# Replacements in a nanobody against a starvation-inducible DNA-binding protein

The target, a starvation-inducible DNA-binding protein from Clostridium: MAKQDSNKLVKELNIFVSNMGILYTKVHNYHWYIEGPGFFQLHKQYEEYYMAVSEDYDLVAERLLIMGYKPLANTNDYLENATLKDRKSEPISTKQSVTDLKADFKHISDQLKKLIDLSEEAGDDVTNDMMISLKTKYDKYIWMLDSYEG

The starting nanobody (VHH): QVQLVESGGGLVQAGGSLRLSCAASGRTDGLFAMGWFRQAQGKEREFVATINLLNDRTYYTNSVKGRFTISRDDATNTVYLQMNSLKPEDTAIYYCAATDTVDSRLFTRLEYMNYWGQGTQVTVSS

Backbone model:
């Protein structure tokens, strides 16, 4: 595998870990601060989402370690390197949270597409398979939220 | 296992410009930052500029802000320092440095740089 192709993949994986660290907190923010119709449904659904996010970024961080690289592992570095933005600690309507979280998942799905391409270029079949599996999951989340909006 | 090779140093008149280059080779894919430190005769080595290799965020010591620009070419693993409006006080040996430290708060800290070049002399005459 070419070092230049591996370098791009490793860097993007660490940006992904950072985005997922931010997203984990951001979904808790939605979980805690939503108000309005659909509260009980979304309160529970968002719990399932942040648990999935937690598992997913552990998987990717451990993949970095298996590849012989250091994953980013503190909140300062997540904020420094993430492309996803955190959210102010304040109330949000259930309707707005669905719109915002759908956008957050689209951001992750777009990054997963980039990671699929980068892992293919690097000839890293294991990472490629992992990124495809994750994109399938996050695309399903986008569809579910889109359907909830109507 | 990472080698850093500087070039571009030399003699220049005050107010002039120089561009330093640092080519990284070896196992560069584990690096998180690269940049420049300098050491004037009789002084301690000091931070000049570094760049975060994940997001291109840049860090500068106050005395060079607005005059120096750090940049990189990811395709060639090369980092550049464009030095404009040079002053005699900028005279020093300039060292390329790189770190595999994962904490971005440490990217300006000399003691956390794992790899160093041999240095290139920059002399600014009045």

The site comprised a helical stretch of the target from Gln4 to Ile15, a largely loop segment from Met67 to Asn74, and a helix bearing Asn76, Asp77, Glu80 and Asn81. All three nanobody binding loops, CDR1 to CDR3, reached it. Numbering runs sequentially along each chain and follows no antibody scheme.

Every structure and binding effect described here was computed, not measured. Each mutant was built on and compared with the reference, the best design up to that point. Replaced residues always belong to the nanobody.

## 1. Arginine in place of Asp103

Asp103, in CDR3, lay near a like charge, the target's Asp77. The mutant was predicted to bind far worse and had no reliable pose. Although reversing the charge looks attractive, arginine may have been too long here, or too close to the target's Lys70.

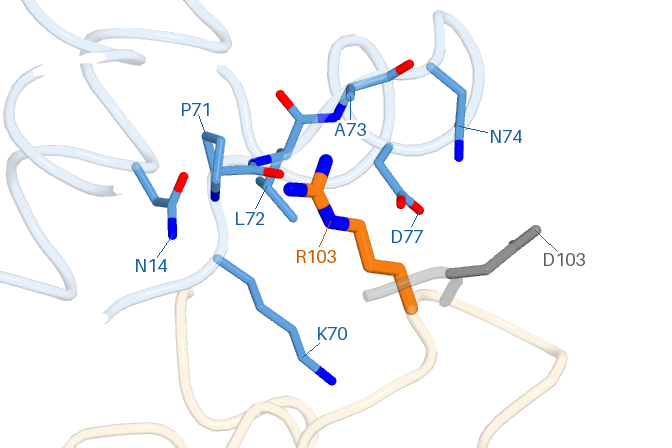
Arginine in place of Asp103, overlaid on the earlier pose near target Lys70 and Asp77, with the old side chain gray, the new one orange and the target blue. Throughout, dashed lines are the polar contacts of just the one model drawn; a bond that most other predictions lack is treated as absent in the text.

## 2. Leucine in place of Asp29

Asp29, in CDR1, rested against the target's Asn7 and Tyr69 and hydrogen-bonded to the latter. Predicted binding worsened, and the placement became uncertain. A bulkier, greasy side chain may have fitted poorly between those neighbors.

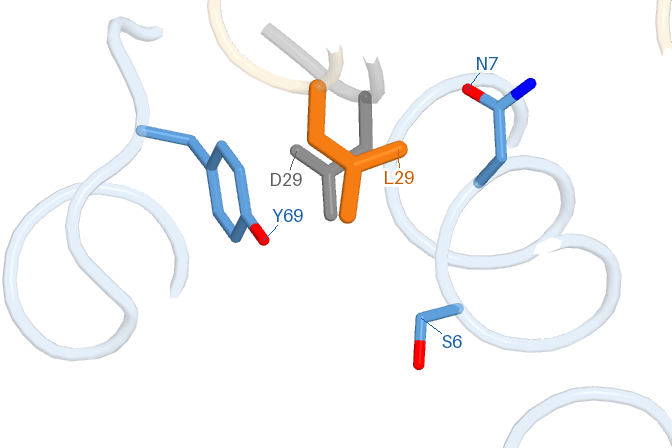
Leucine in place of Asp29, with target Ser6, Asn7 and Tyr69.

## 3. Proline in place of Asp29, lysine in place of Phe32

This mutant altered the same aspartate along with CDR1's Phe32, which lay against the target's Lys70 and Leu72. It was predicted to bind worse, with no dependable pose. Proline could have distorted the loop, or lysine could have been repelled by target Lys70.

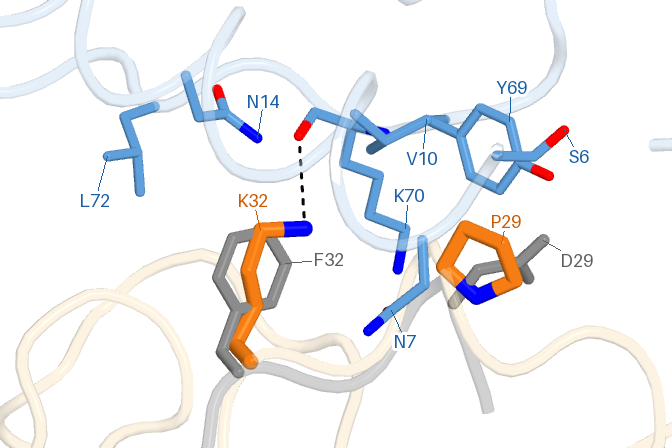
Proline at 29 and lysine at 32, with target Asn7, Tyr69, Lys70 and Leu72.

## 4. Glutamate in place of Asp100, lysine in place of Glu111

In CDR3, Asp100 made a salt bridge and a backbone hydrogen bond with the target's Lys70, while Glu111 had no lasting target contact. The pair was predicted to bind worse. No trustworthy pose emerged, and the longer acid could not be judged apart from the charge reversal.

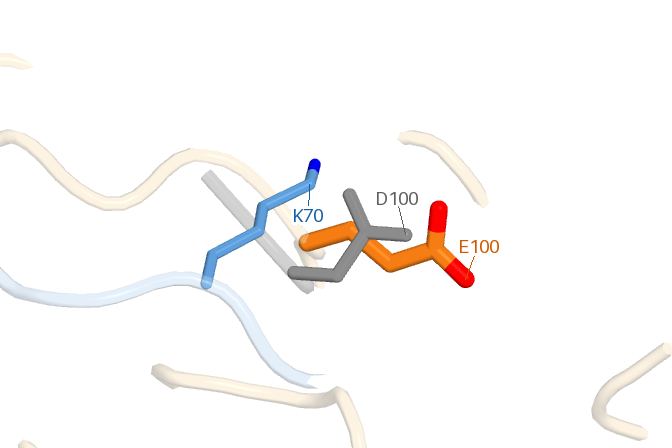
Glutamate in place of Asp100, with target Lys70.

## 5. Glycine in place of Asn52, isoleucine in place of Asp100

Asn52, in CDR2, hydrogen-bonded to the target's Asn81, and Asp100 paired with target Lys70. The prediction was for worse binding, without a clear pose. Neither new side chain could make those polar contacts, so either might have been responsible.

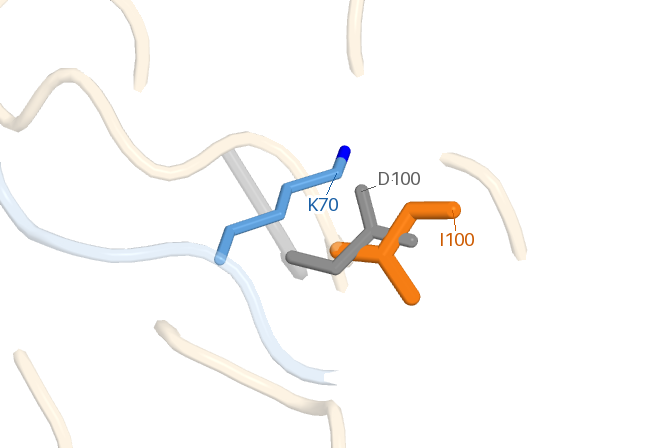
Isoleucine in place of Asp100, with target Lys70.

## 6. Threonine in place of Asp100

Here the partner of target Lys70 changed alone. This mutant was predicted to bind worse and could not be placed reliably. Threonine is uncharged and branches close to the backbone, and either property may have suited the position poorly.

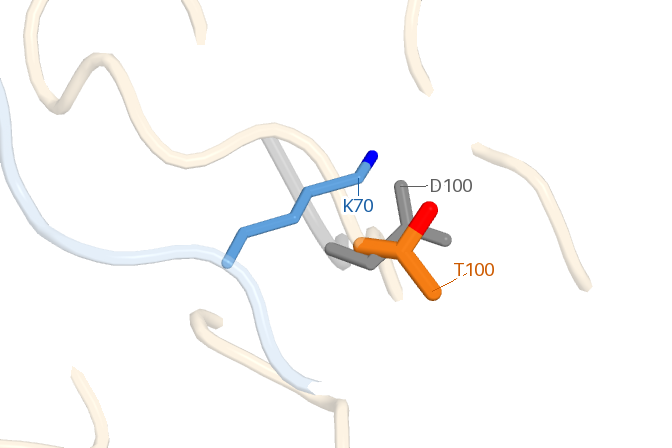
Threonine in place of Asp100, with target Lys70.

## 7. Proline in place of Val102

Val102, in CDR3, leaned on the target's Lys70. The mutant was predicted to bind far better and became the reference. Proline leaned on the same lysine, so no new contact explained the gain. Its ring restricts the backbone and may have held CDR3 in a shape that fitted the target.

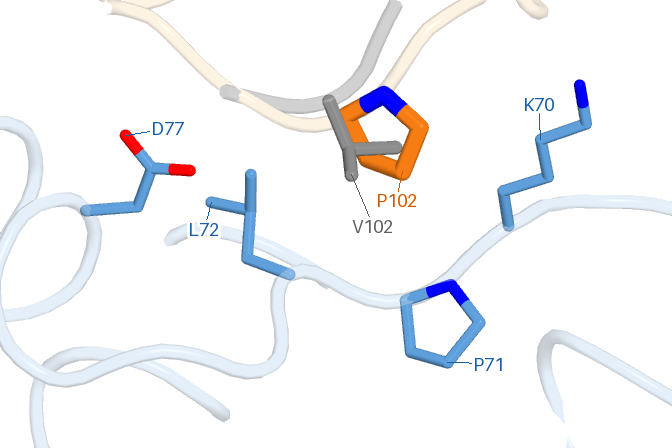
Proline in place of Val102, with target Lys70, Pro71, Leu72 and Asp77.

## 8. Glutamine in place of Phe32, asparagine in place of Tyr59

Phe32 covered the target's Lys70 and Leu72, and CDR2's Tyr59 hydrogen-bonded to target Glu80. Far worse binding was predicted, with no settled pose. Glutamine offers less nonpolar surface and asparagine less reach, so both contacts may have suffered.

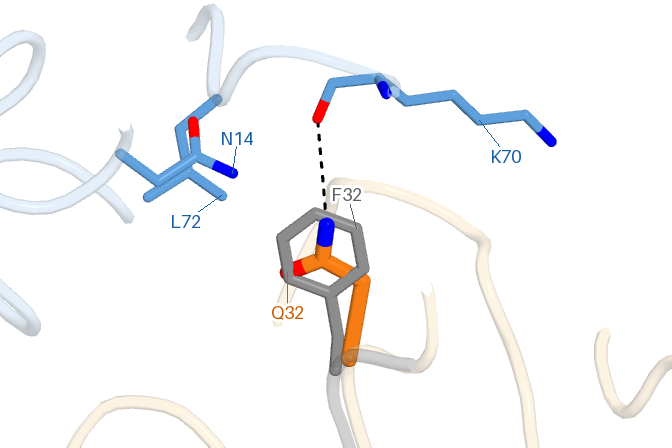
Glutamine in place of Phe32, with target Asn14, Lys70 and Leu72.

## 9. Alanine in place of Asp29, aspartate in place of Asn114

Asp29 touched the target's Asn7 and Tyr69, whereas Asn114, in CDR3, had no persistent target contact. The mutant was predicted to bind better, and both replacements entered the reference.

Ala29 nestled against target Asn7, Val10 and Tyr69, with a backbone hydrogen bond to Asn7. Nanobody Arg27 gained a hydrogen bond to the backbone of target Gly68, and framework Asn77 gained one to target Asn7. Framework Arg72 no longer lay near the like-charged target Lys11. A small side chain may have let CDR1 settle closer, though Asp114, still out of contact, could have helped indirectly.

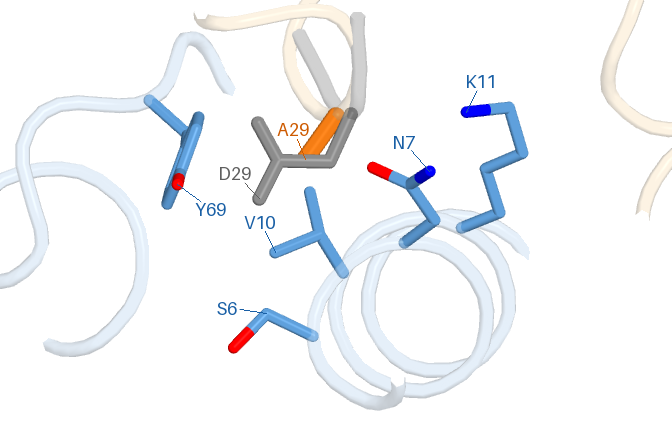
Alanine in place of Asp29, with target Asn7, Val10, Lys11 and Tyr69.

## 10. Glutamine in place of Arg27, aspartate in place of Ser104

Arg27, in CDR1, hydrogen-bonded to the backbone of target Met67 and Gly68 and lay against Tyr69. Ser104, in CDR3, hydrogen-bonded to target Asn76 and Asp77 and touched Glu80. Predicted binding was far worse, and the pose was unreliable. An acid beside two target acids was a plausible cause, as was losing the arginine.

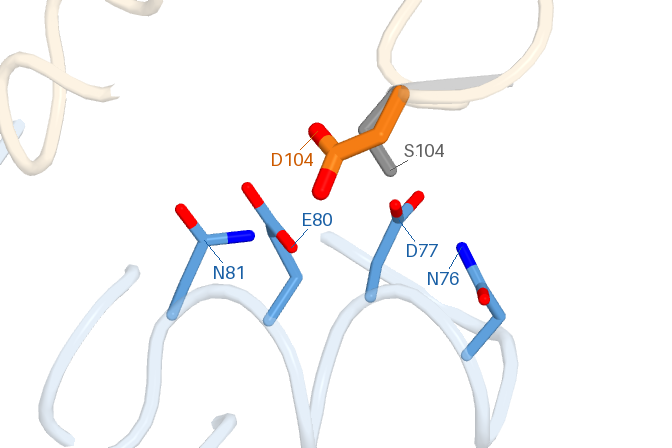
Aspartate in place of Ser104, overlaid on the earlier pose near target Asn76, Asp77 and Glu80.

## 11. Serine in place of Asn52, lysine in place of Asn55

Both CDR2 asparagines hydrogen-bonded to the target's Asn81, and Asn55 also bonded to the backbone of target Glu80. The mutant was predicted to bind worse. Ser52 made no stable contact, and Lys55 merely rested on target Asn81. New bonds from nanobody Leu53 and Asp74 to target Lys11 apparently did not compensate.

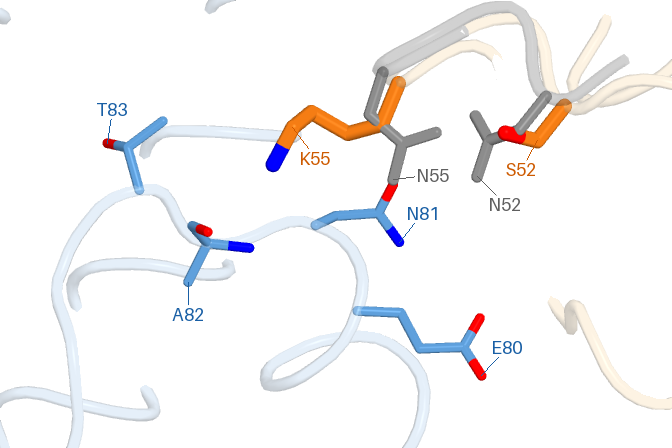
Serine at 52 and lysine at 55, with target Glu80 and Asn81.

## 12. Glutamate in place of Asp100

Asp100 still held its salt bridge and backbone hydrogen bond to target Lys70. With glutamate alone, the mutant was predicted to bind about as well, and the reference stayed unchanged. Glu100 only grazed the lysine, suggesting that the salt bridge was dispensable in this background.

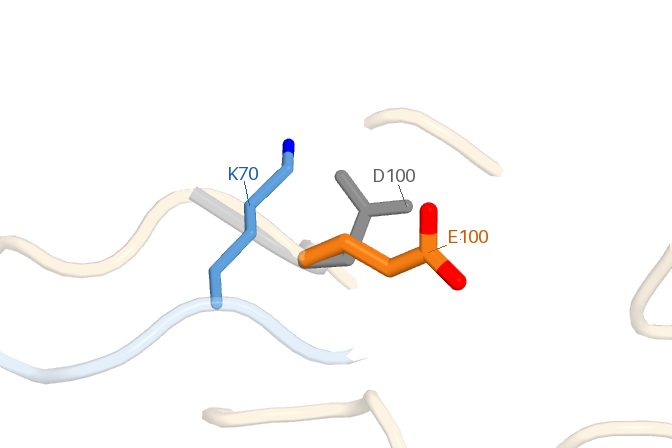
Glutamate in place of Asp100, with target Lys70.

## 13. Valine in place of Thr101

Thr101, in CDR3, made no sustained contact with the target. Predicted binding was essentially unchanged, and valine was not kept. It also stayed clear of the target, which probably explains why exchanging a hydroxyl for a methyl mattered little.

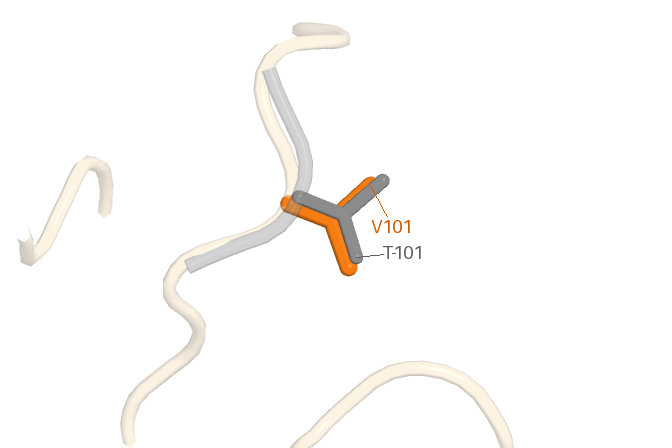
Valine in place of Thr101, with no target residue near enough to draw.

## 14. Glutamine in place of Asn52, proline in place of Leu53

In CDR2, Asn52 bonded to the target's Asn81 and Leu53 lay along target Lys11. This combination was predicted to bind worse. Both new residues only brushed the target. Nanobody Tyr59 lost its hydrogen bond to target Glu80, though Ser104 gained one, hinting at a shifted fit.

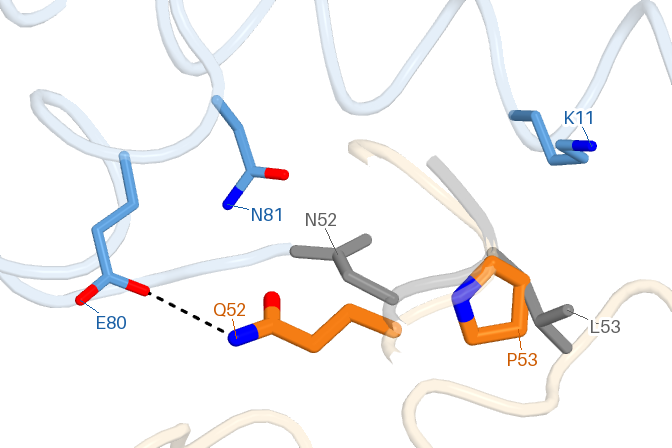
Glutamine at 52 and proline at 53, with target Lys11, Glu80 and Asn81.

## 15. Asparagine in place of Asp103, arginine in place of Ser104

Asp103 sat near the target's Asp77, and Ser104 hydrogen-bonded to both that residue and target Asn76. The mutant was predicted to bind far worse. Asn103 hardly reached the target, and Arg104 formed a salt bridge with target Glu80, but the serine's bonds vanished. Nanobody Pro102 and Arg105 also lost their packing, so the larger side chain may have displaced CDR3.

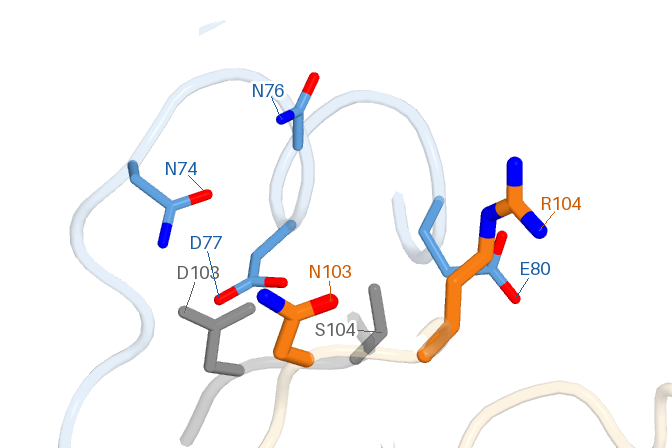
Asparagine at 103 and arginine at 104, with target Asn76, Asp77 and Glu80.

## 16. Valine in place of Arg27, threonine in place of Gly30

Arg27 bonded to the target backbone at Met67 and Gly68 and rested on Tyr69, which CDR1's Gly30 just skimmed. Worse binding was predicted. Thr30 packed against target Tyr69, but Val27 only grazed target Lys3, and Ala29 left target Val10. The new packing probably could not offset the lost contacts.

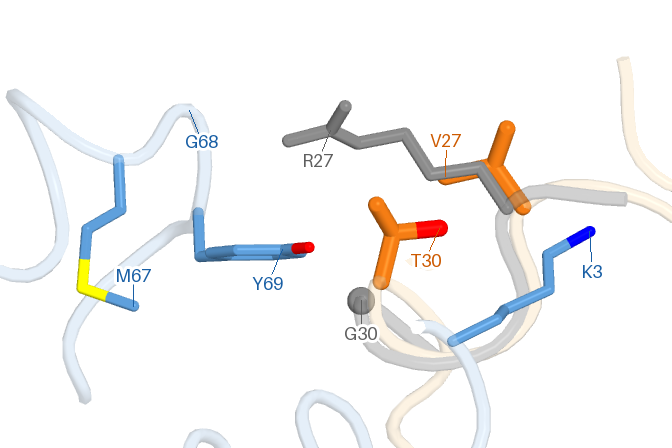
Valine at 27 and threonine at 30, with target Lys3, Met67, Gly68 and Tyr69.

## 17. Proline in place of Thr58, glutamate in place of Asp100

Thr58, in CDR2, had no regular target contact, while Asp100 paired with target Lys70. The mutant was predicted to bind better and became the reference. Glu100 kept the backbone hydrogen bond without the salt bridge, and Pro58 made no contact. Since glutamate alone had been neutral, proline probably made the difference, alone or together with it. The contacts did not show how, though proline may have stiffened CDR2.

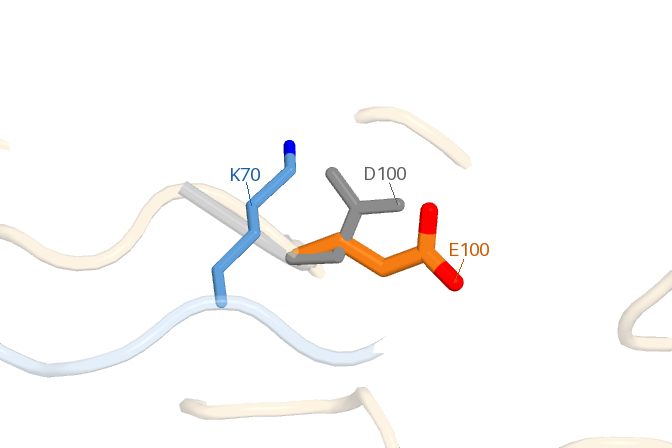
Glutamate in place of Asp100, with target Lys70.

## 18. Threonine in place of Arg27, tryptophan in place of Gly30

Arg27 now hydrogen-bonded to the backbone of target Met67 and both bonded to and packed against Tyr69, which Gly30 scarcely met. The mutant was predicted to bind far worse. Trp30 lay on target Tyr69 and bonded to the Gly68 backbone, but Thr27 lost contact. Nanobody Ala29 and Leu53 lost their contacts with target Lys11. The missing arginine, the bulky ring or both may have unseated the loops.

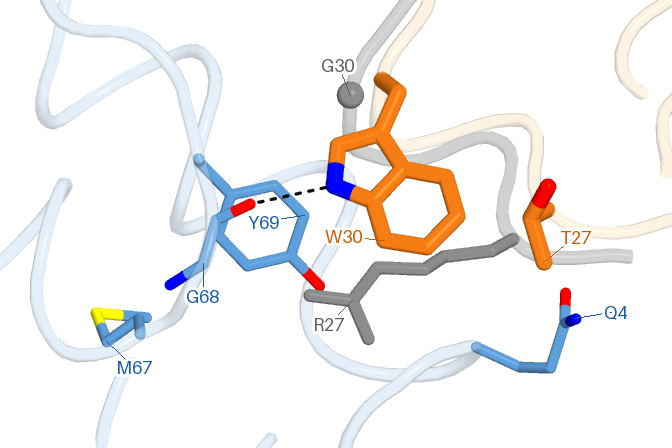
Threonine at 27 and tryptophan at 30, with target Met67, Gly68 and Tyr69.

## The final design and what the target wants

The best design was mutant 17: QVQLVESGGGLVQAGGSLRLSCAASGRTAGLFAMGWFRQAQGKEREFVATINLLNDRPYYTNSVKGRFTISRDDATNTVYLQMNSLKPEDTAIYYCAATETPDSRLFTRLEYMDYWGQGTQVTVSS

It carried Ala29, Pro58, Glu100, Pro102 and Asp114, had a confidently modelled interface, and was predicted to bind far better than the start.

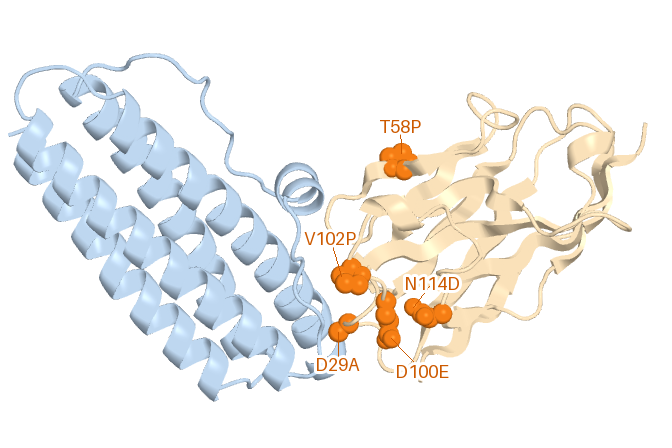
The final complex, with the target pale blue, the nanobody pale orange and side chains differing from the start as orange spheres.

In CDR1, the predictions favored a long hydrogen-bond donor, Arg27, beside target Met67 and Tyr69, and a small Ala29 against target Asn7, Val10 and Tyr69. They also favored keeping Gly30 and the aromatic Phe32, which covered target Lys70 and Leu72.

In CDR2, Leu53 and Leu54 supplied nonpolar packing on target Lys11, with Leu54 also reaching Ile15 and Asn81. The nanobody's polar Asn52, Asn55, Arg57 and Tyr59 engaged target Glu80 and Asn81. Many of these positions changed only in pairs, and Leu54 and Arg57 never did, so their individual preferences remained uncertain.

In CDR3, the predictions favored an acid at 100, proline at 102 against target Lys70, and a small hydroxyl at 104 for target Asn76 and Asp77. They argued against leucine or proline at 29, branched neutral residues at 100, and arginine at 103 or either charge at 104, however inviting a salt bridge looked. The clearest predicted gain from a single replacement came from a proline that kept an existing contact and probably steadied its loop.